Side-chain edits in a minibinder against a SiaC family protein

The target is a SiaC family regulatory phosphoprotein domain-containing protein from a Crocinitomicaceae bacterium, and the sequence used may be just one domain of it. The site is a mostly helical surface where hydrophobic side chains lie among charged and polar ones.

Target sequence: MENLSIENTKSTPKVIGNTESCSLIMSGNLFPENSIIFFKPIYNWITELSKNRDQFELEFELNYISSSSVIQILKAMQLVEELYPTEKIKFKWKYEVDDEDIQKLGEEFEKLTKSSMDLIEVDC

Starting binder, 73 residues: QISFEEAFERELLARVPDEEERRVVYIFARFFRRMARRRRRGGDDDDDDEYFISEEEFEEFARELIEVIERMR

A model of the two together, with the target as the first chain:
């Protein structure tokens, strides 16, 4: 299967899925007009990778997140936890130190997930 | 008649018995309200609902959030 690569726009993030490292990184702004449509290829890629791999890392570095996208992020984390062994999953949530809203959101995602989550402060 | 917030709190208490999970739902709901307000300020604001999202949109978000949380247990 191939790597996933989605270029960012003003309202949608850059998405890089790497089959060798078994990871997906989403960075930028996340308020698409239709969050379900935006996430569909991401869900498909995670699912296809799980057929041959049993570890996964999901990383977010987001500046803005729409309400519908919060739901899709949770569904992505849920999908990963359904398809991969809990002990081989890593979630990474990056936030800028002065962005208390993004930091708080990551803390709440951590409370809802069973897998390890790293809350990673990045430079101001 | 009760406000949406009171109706939401009643449904949340009935469907999500764990206090920590309820707190998480409240935090996400507040985050959603903040993000909806930012979109309105950065975009078109001509409608009668410029101050708030519709109650239907908020209810749908809240129901989806509760469903996802219940499944993640």
């Amino acid at each position: 299967m191939e790597n996933l690569s989605i270029e960012n726009t003003k309202s949608t993030p850059k998405v890089i899925g790497n089959t060798e490292s078994c990871s997906l990184i989403m960075s930028g702004n996340l308020f698409p007009e239709n969050s379900i449509i935006f996430f569909k290829p991401i869900y498909n890629w995670i699912t296809e990778l799980s057929k041959n791999r049993d570890q996964f890392e999901l990383e977010f570095e987001l500046n803005y997140i729409s309400s519908s996208s919060v739901i899709q992020i949770l569904k992505a984390m849920q999908l990963v936890e359904e398809l991969y062994p809990t002990e081989k999953i890593k979630f990474k949530w990056k936030y800028e130190v002065d962005d208390e809203d993004i930091q708080k959101l990551g803390e709440e995602f951590e409370k809802l997930t069973k897998s390890s989550m790293d809350l990673i402060e990045v430079d101001c | 008649q009760i406000s949406f917030e009171e109706a939401f709190e009643r449904e949340l208490l009935a469907r999500v018995p764990d206090e920590e999970e309820r707190r998480v739902v409240y935090i996400f709901a507040r985050f959603f309200r903040r993000m909806a307000r930012r979109r309105r300020r950065g975009g078109d604001d001509d409608d009668d609902d410029e101050y708030f999202i519709s109650e239907e949109e908020f209810e749908e978000f809240a129901r989806e959030l509760i469903e996802v949380i219940e499944r993640m247990r």

The site's hydrophobic residues include target Val70, Ile71, Leu74, Leu105, Phe109 and Leu112, with Lys75, Gln78, Asp101, Glu108 and Lys111 alongside. The binder faces them with its second and third helices. All structures and binding outcomes here are computer predictions, with no measurement behind them. Each trial makes one edit to the template, meaning the best design so far, and is compared with it.

Trial 1 is p.Phe31Leu, in helix 2, and predicted binding is essentially unchanged. In the template the ring rests against target Ile65, Val70, Asp101 and Leu105. A smaller hydrophobic residue may serve about as well, but the variant cannot be placed reliably on the target, so its contacts are unknown. Phe31 stays.

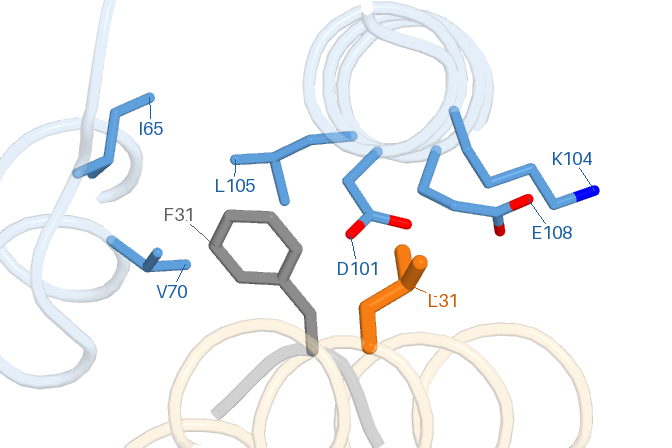
The p.Phe31Leu edit, with the old side chain in gray, the new one in orange, and target residues including Ile65, Val70, Asp101 and Leu105 in blue. Here and below, any dashes link polar atoms that lie close in one sampled model; a bond that most other predictions lack is treated as absent in the text.

Trial 2, p.Phe28Gln, one turn earlier on that helix, reduces predicted binding. Binder Phe28 reaches across target Val70, Leu74, Leu105, Glu108, Phe109 and Leu112. There is no dependable model of the glutamine complex, but an amide would probably give up water here without finding enough hydrogen-bond partners in return.

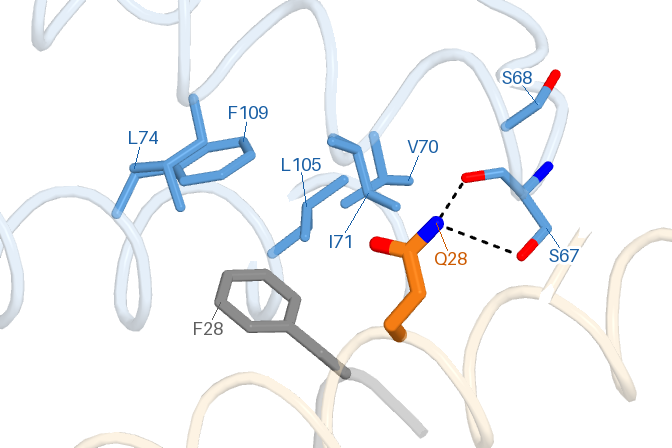
The p.Phe28Gln edit near target Val70, Ile71, Leu74, Leu105 and Phe109.

In trial 3 the edit is p.Phe28Lys, and predicted binding is reduced. Where the lysine would sit is uncertain. Although it has a long hydrocarbon stem, its charged tip is likely to be costly on the largely nonpolar patch that the ring covers. Neither glutamine nor lysine is kept.

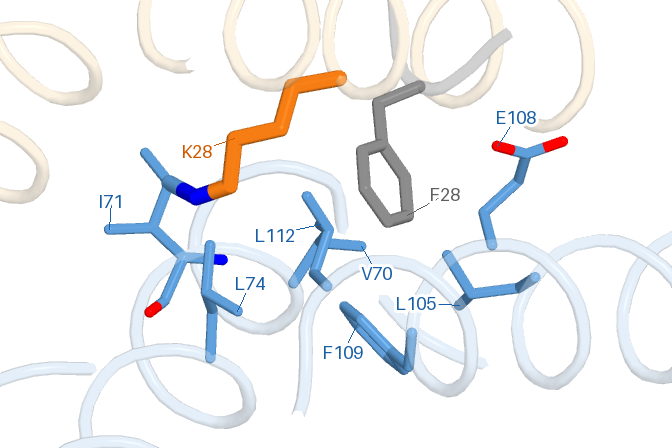
The p.Phe28Lys edit with target Leu74, Leu105, Glu108, Phe109 and Leu112.

Trial 4 makes p.Val24Ala in helix 2, leaving predicted binding about the same. The valine touches target Glu108, Lys111 and Leu112, while the alanine variant yields no trustworthy arrangement. The result suggests that the extra methyl groups contribute little in this template, which retains Val24.

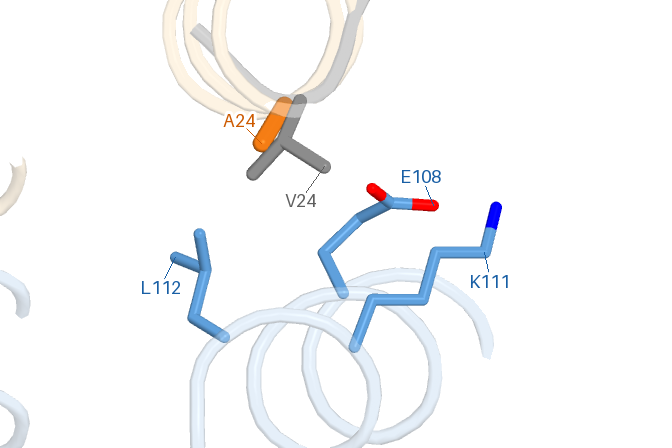
The p.Val24Ala edit beside target Glu108, Lys111 and Leu112.

With p.Met72Glu, at the end of helix 3, trial 5 gives reduced predicted binding. Methionine lies against target Gln78, Leu112 and Thr113. The variant's position is unresolved, but a carboxylate is plausibly a poor substitute for a flexible, nonpolar chain next to a leucine. The edit is dropped.

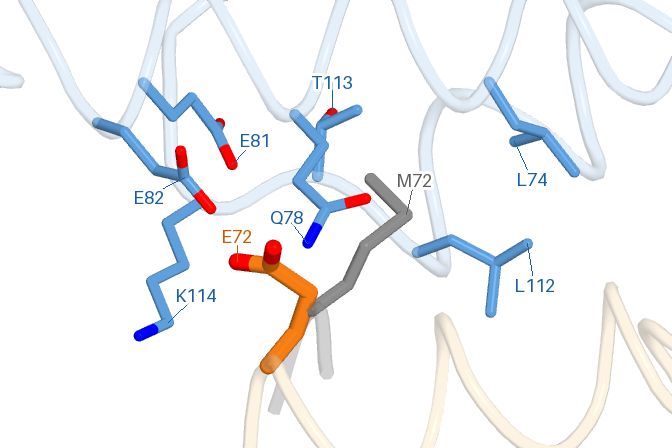
The p.Met72Glu variant laid onto the template's pose, with target Gln78, Leu112 and Thr113.

Trial 6 tests p.Val68Glu in helix 3, and predicted binding is reduced. The valine contacts target Leu74 and Lys75. Glutamate could in principle pair with that lysine, but no reliable complex emerges to show it. Losing hydrophobic contact with the leucine may outweigh any such attraction, and Val68 remains.

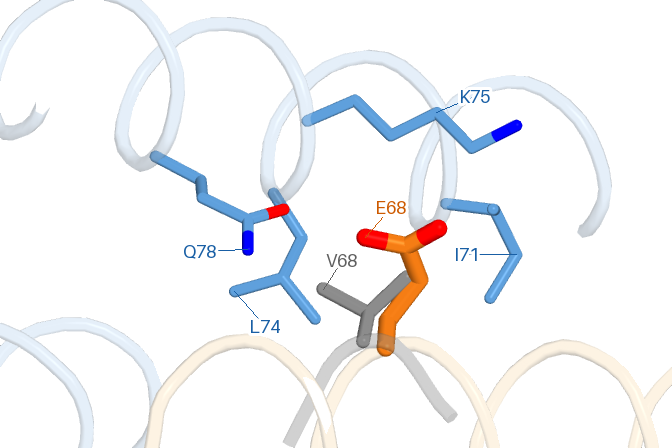
The p.Val68Glu edit among target Ile71, Leu74, Lys75 and Gln78.

Trial 7, p.Ile69Thr, at the next position, reduces predicted binding. The isoleucine meets target Leu112, and the threonine's contacts cannot be assigned. Both residues branch at the beta carbon, but threonine is shorter and carries a hydroxyl, so this trial alone cannot separate size from polarity. The starting design is still the template.

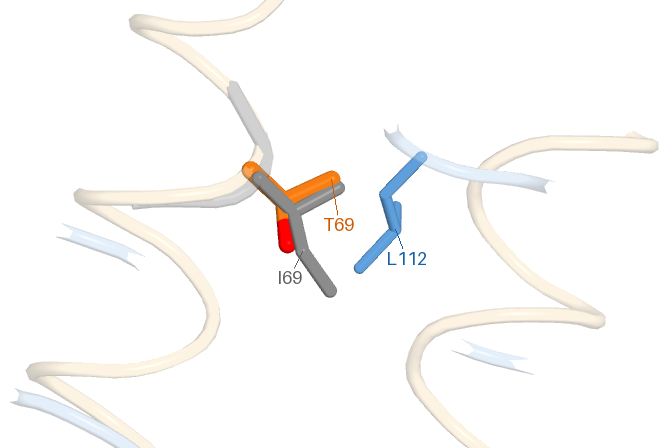
The p.Ile69Thr edit next to target Leu112.

Trial 8 makes p.Glu64Gln in helix 3, and predicted binding is improved. Both side chains lean on target Ile71. Elsewhere, binder Met35 gains contact with target Asp101, binder Arg38 hydrogen-bonds to the backbone of target Asn63, and binder Arg39 reaches the target's Phe31. Glutamine keeps nearly the same shape without the charge, which may be easier to accommodate beside an isoleucine, though the distant changes could also contribute. This variant becomes the template.

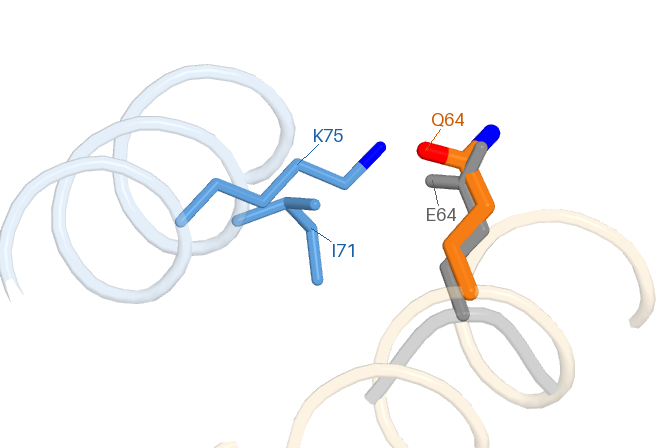
The p.Glu64Gln edit with target Ile71 and Lys75.

In trial 9, p.Phe28Ile, predicted binding is greatly improved. In the current template the ring touches target Leu74, Leu105, Glu108, Phe109 and Leu112, whereas isoleucine keeps only Leu105, Glu108 and Phe109. Earlier in the helix, binder Glu21 gains target Leu112, and binder Val24 gains target Glu108 and Lys111. Further along, binder Phe31 loses target Val70 and Ile102, and binder Arg34 loses its salt bridge to target Asp101.

One reading is that a compact side chain lets helix 2 settle differently while keeping the patch nonpolar, as glutamine and lysine would not. Touching more of the target does not by itself make a residue the better choice. Ile28 joins Gln64 in the template.

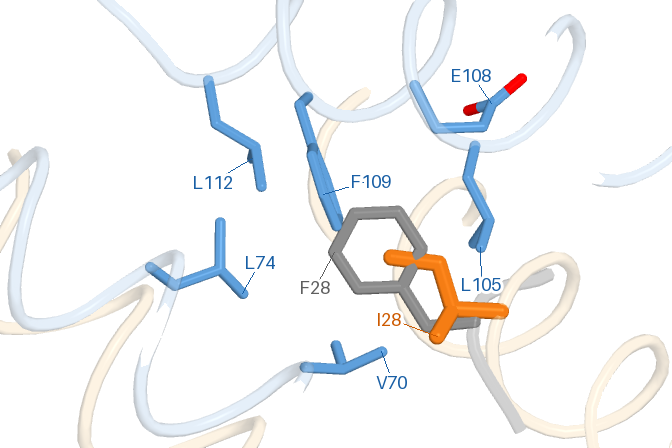
The p.Phe28Ile edit facing target Leu74, Leu105, Glu108, Phe109 and Leu112.

Trial 10 is p.Arg71His, late in helix 3, with predicted binding practically unchanged. Arginine lies along target Gln78 and forms a salt bridge with target Glu82. Histidine instead makes a backbone hydrogen bond to Gln78. The salt bridge therefore seems dispensable, at least when another polar interaction is available. The template keeps Arg71.

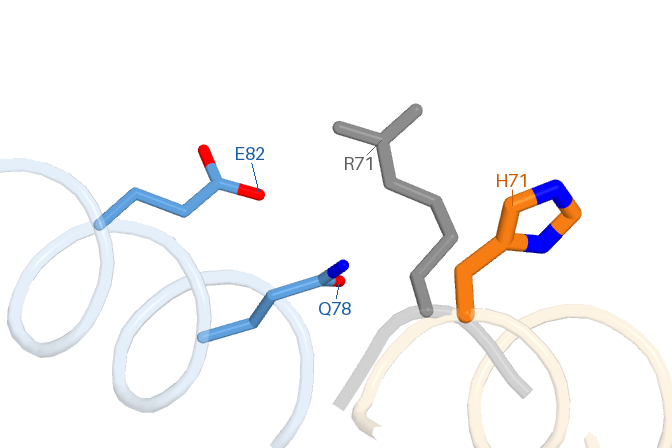
The p.Arg71His edit beside target Gln78 and Glu82.

Trial 11 introduces p.Leu65Phe in helix 3, and predicted binding is sharply reduced. Leucine contacts target Ile71, and the ring reaches both Ile71 and Leu74. Binder Arg38 also gains a salt bridge with target Asp99, while binder Glu21 parts from target Leu112. These contacts do not explain so large a drop, though the bulky ring may disturb how the helices sit. Leu65 stays.

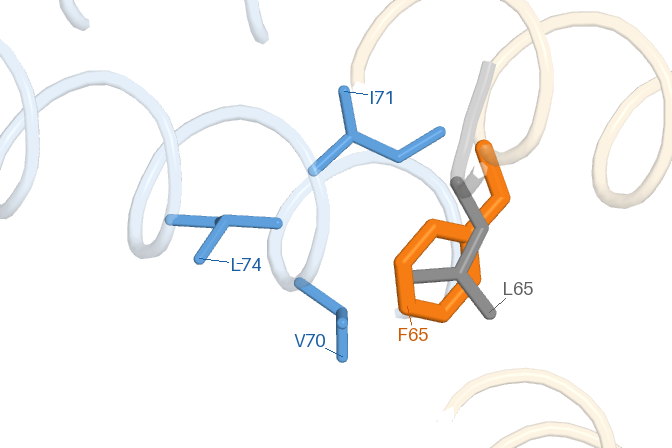
The p.Leu65Phe edit with target Val70, Ile71 and Leu74.

For trial 12 the edit is p.Gln64Ile, which greatly reduces predicted binding. Glutamine's contact with target Ile71 might suggest a hydrophobic replacement, yet the isoleucine variant has no well-defined placement. Taken with the glutamate result, this hints that the position suits a neutral, flexible, polar side chain. Gln64 is retained.

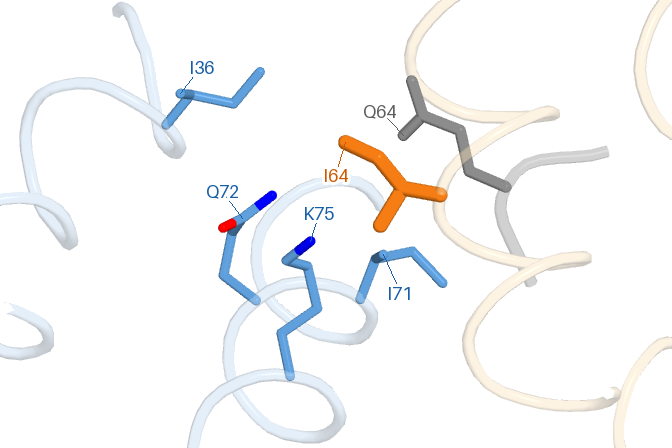
The p.Gln64Ile edit near target Ile36, Ile71, Gln72 and Lys75.

Trial 13 tests p.Ile28Leu, and predicted binding is reduced. Leucine holds on to target Glu108 but loses Leu105 and Phe109. Binder Glu21, Val24 and Phe32 also lose target Leu112, Glu108 and Val70 respectively, although binder Met72 gains target Thr113. Since leucine and isoleucine are isomers, the position of the branch probably decides how well the side chain meets the hydrophobic patch. The template keeps Ile28.

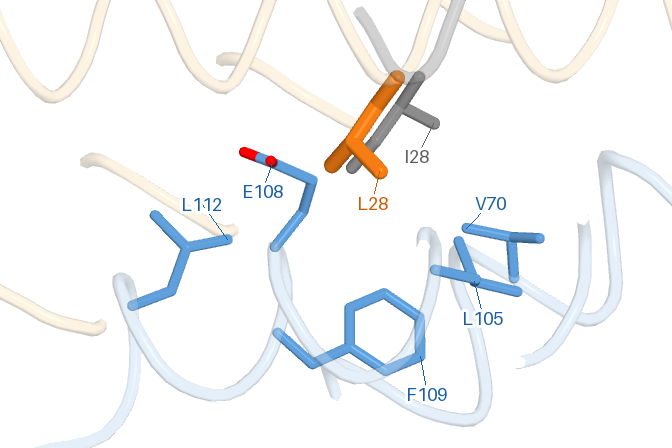
The p.Ile28Leu edit with target Val70, Leu105, Glu108, Phe109 and Leu112.

With p.Leu65Gly in trial 14, predicted binding is strongly reduced. Glycine removes the side chain that touches target Ile71 and tends to destabilize helices. Either effect could matter, and there is no credible complex to inspect. As phenylalanine also fares badly, the intermediate size of leucine appears to suit this spot, and it stays.

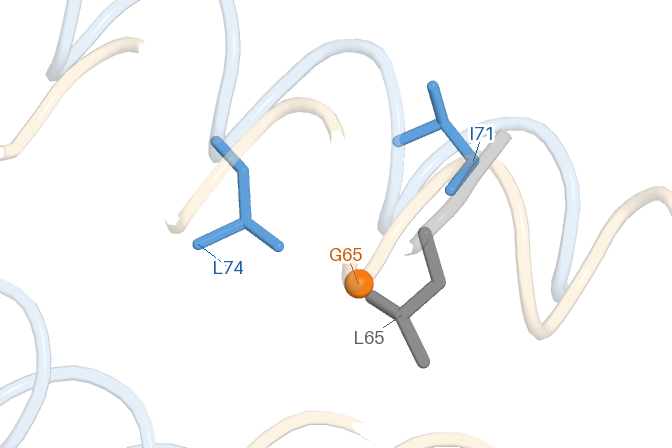
The p.Leu65Gly variant laid onto the template's pose, with target Ile71 and Leu74.

Trial 15, p.Arg71Ile, leaves predicted binding much reduced. Arginine's partners are target Gln78 and Glu82, and the variant is too uncertain to say what replaces those contacts. Because histidine is tolerated, the missing salt bridge is unlikely to be the whole cause. A branched, nonpolar residue may simply fit these polar surroundings poorly. The edit is discarded.

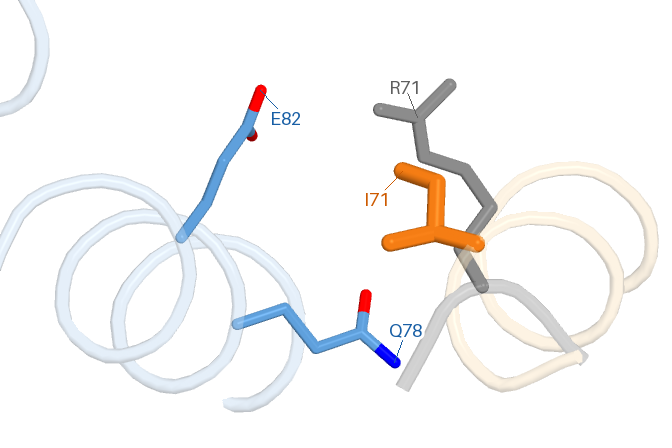
The p.Arg71Ile edit beside target Gln78 and Glu82.

Trial 16 makes p.Ile69Val, and predicted binding is improved. Valine touches target Leu112 just as isoleucine does, so the contacts do not account for the gain. Valine and threonine are close in size, which points to polarity as the problem in trial 7, although that trial uses an earlier template. Val69 is carried forward.

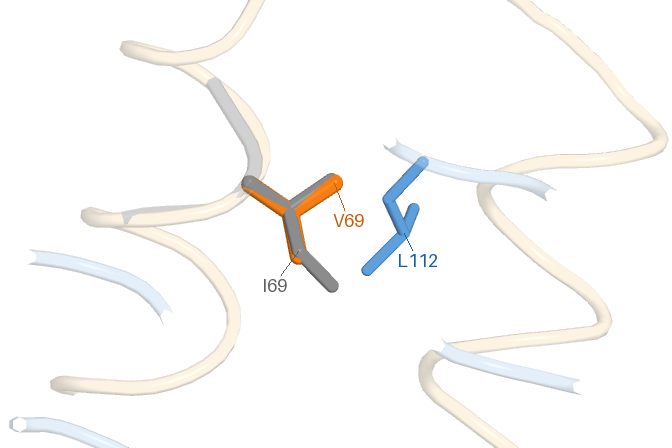
The p.Ile69Val edit next to target Leu112.

The best design overall combines p.Phe28Ile, p.Glu64Gln and p.Ile69Val. Its predicted binding is greatly improved over the start, and its interface is modelled with confidence.

Final sequence: QISFEEAFERELLARVPDEEERRVVYIIARFFRRMARRRRRGGDDDDDDEYFISEEEFEEFARQLIEVVERMR

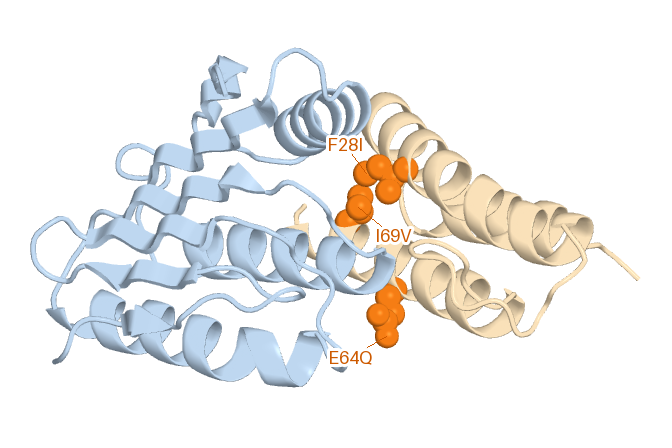
The whole final complex, with the target in pale blue, the binder in pale orange, and the side chains from p.Phe28Ile, p.Glu64Gln and p.Ile69Val as orange spheres.

For this target, the predictions favor a pair of helices presenting moderately sized hydrophobic side chains. On helix 2, binder position 28 does best with isoleucine, which ends up against target Glu108 and Phe109. Phenylalanine and leucine do less well there, and glutamine and lysine fall below phenylalanine. Binder positions 24 and 31 tolerate smaller nonpolar residues, at least in the starting design. Binder Phe32 and Phe61 cover target Ser67 and Val70, but their importance is untested.

On helix 3, the predictions favor binder Leu65 against target Ile71, binder Val68 against target Leu74, and binder Val69 and Met72 against target Leu112. Next to these they prefer polar residues: neutral glutamine at binder position 64, and arginine or histidine at 71. They argue against glutamate at 68 or 72, threonine at 69, phenylalanine or glycine at 65, and isoleucine at 64 or 71.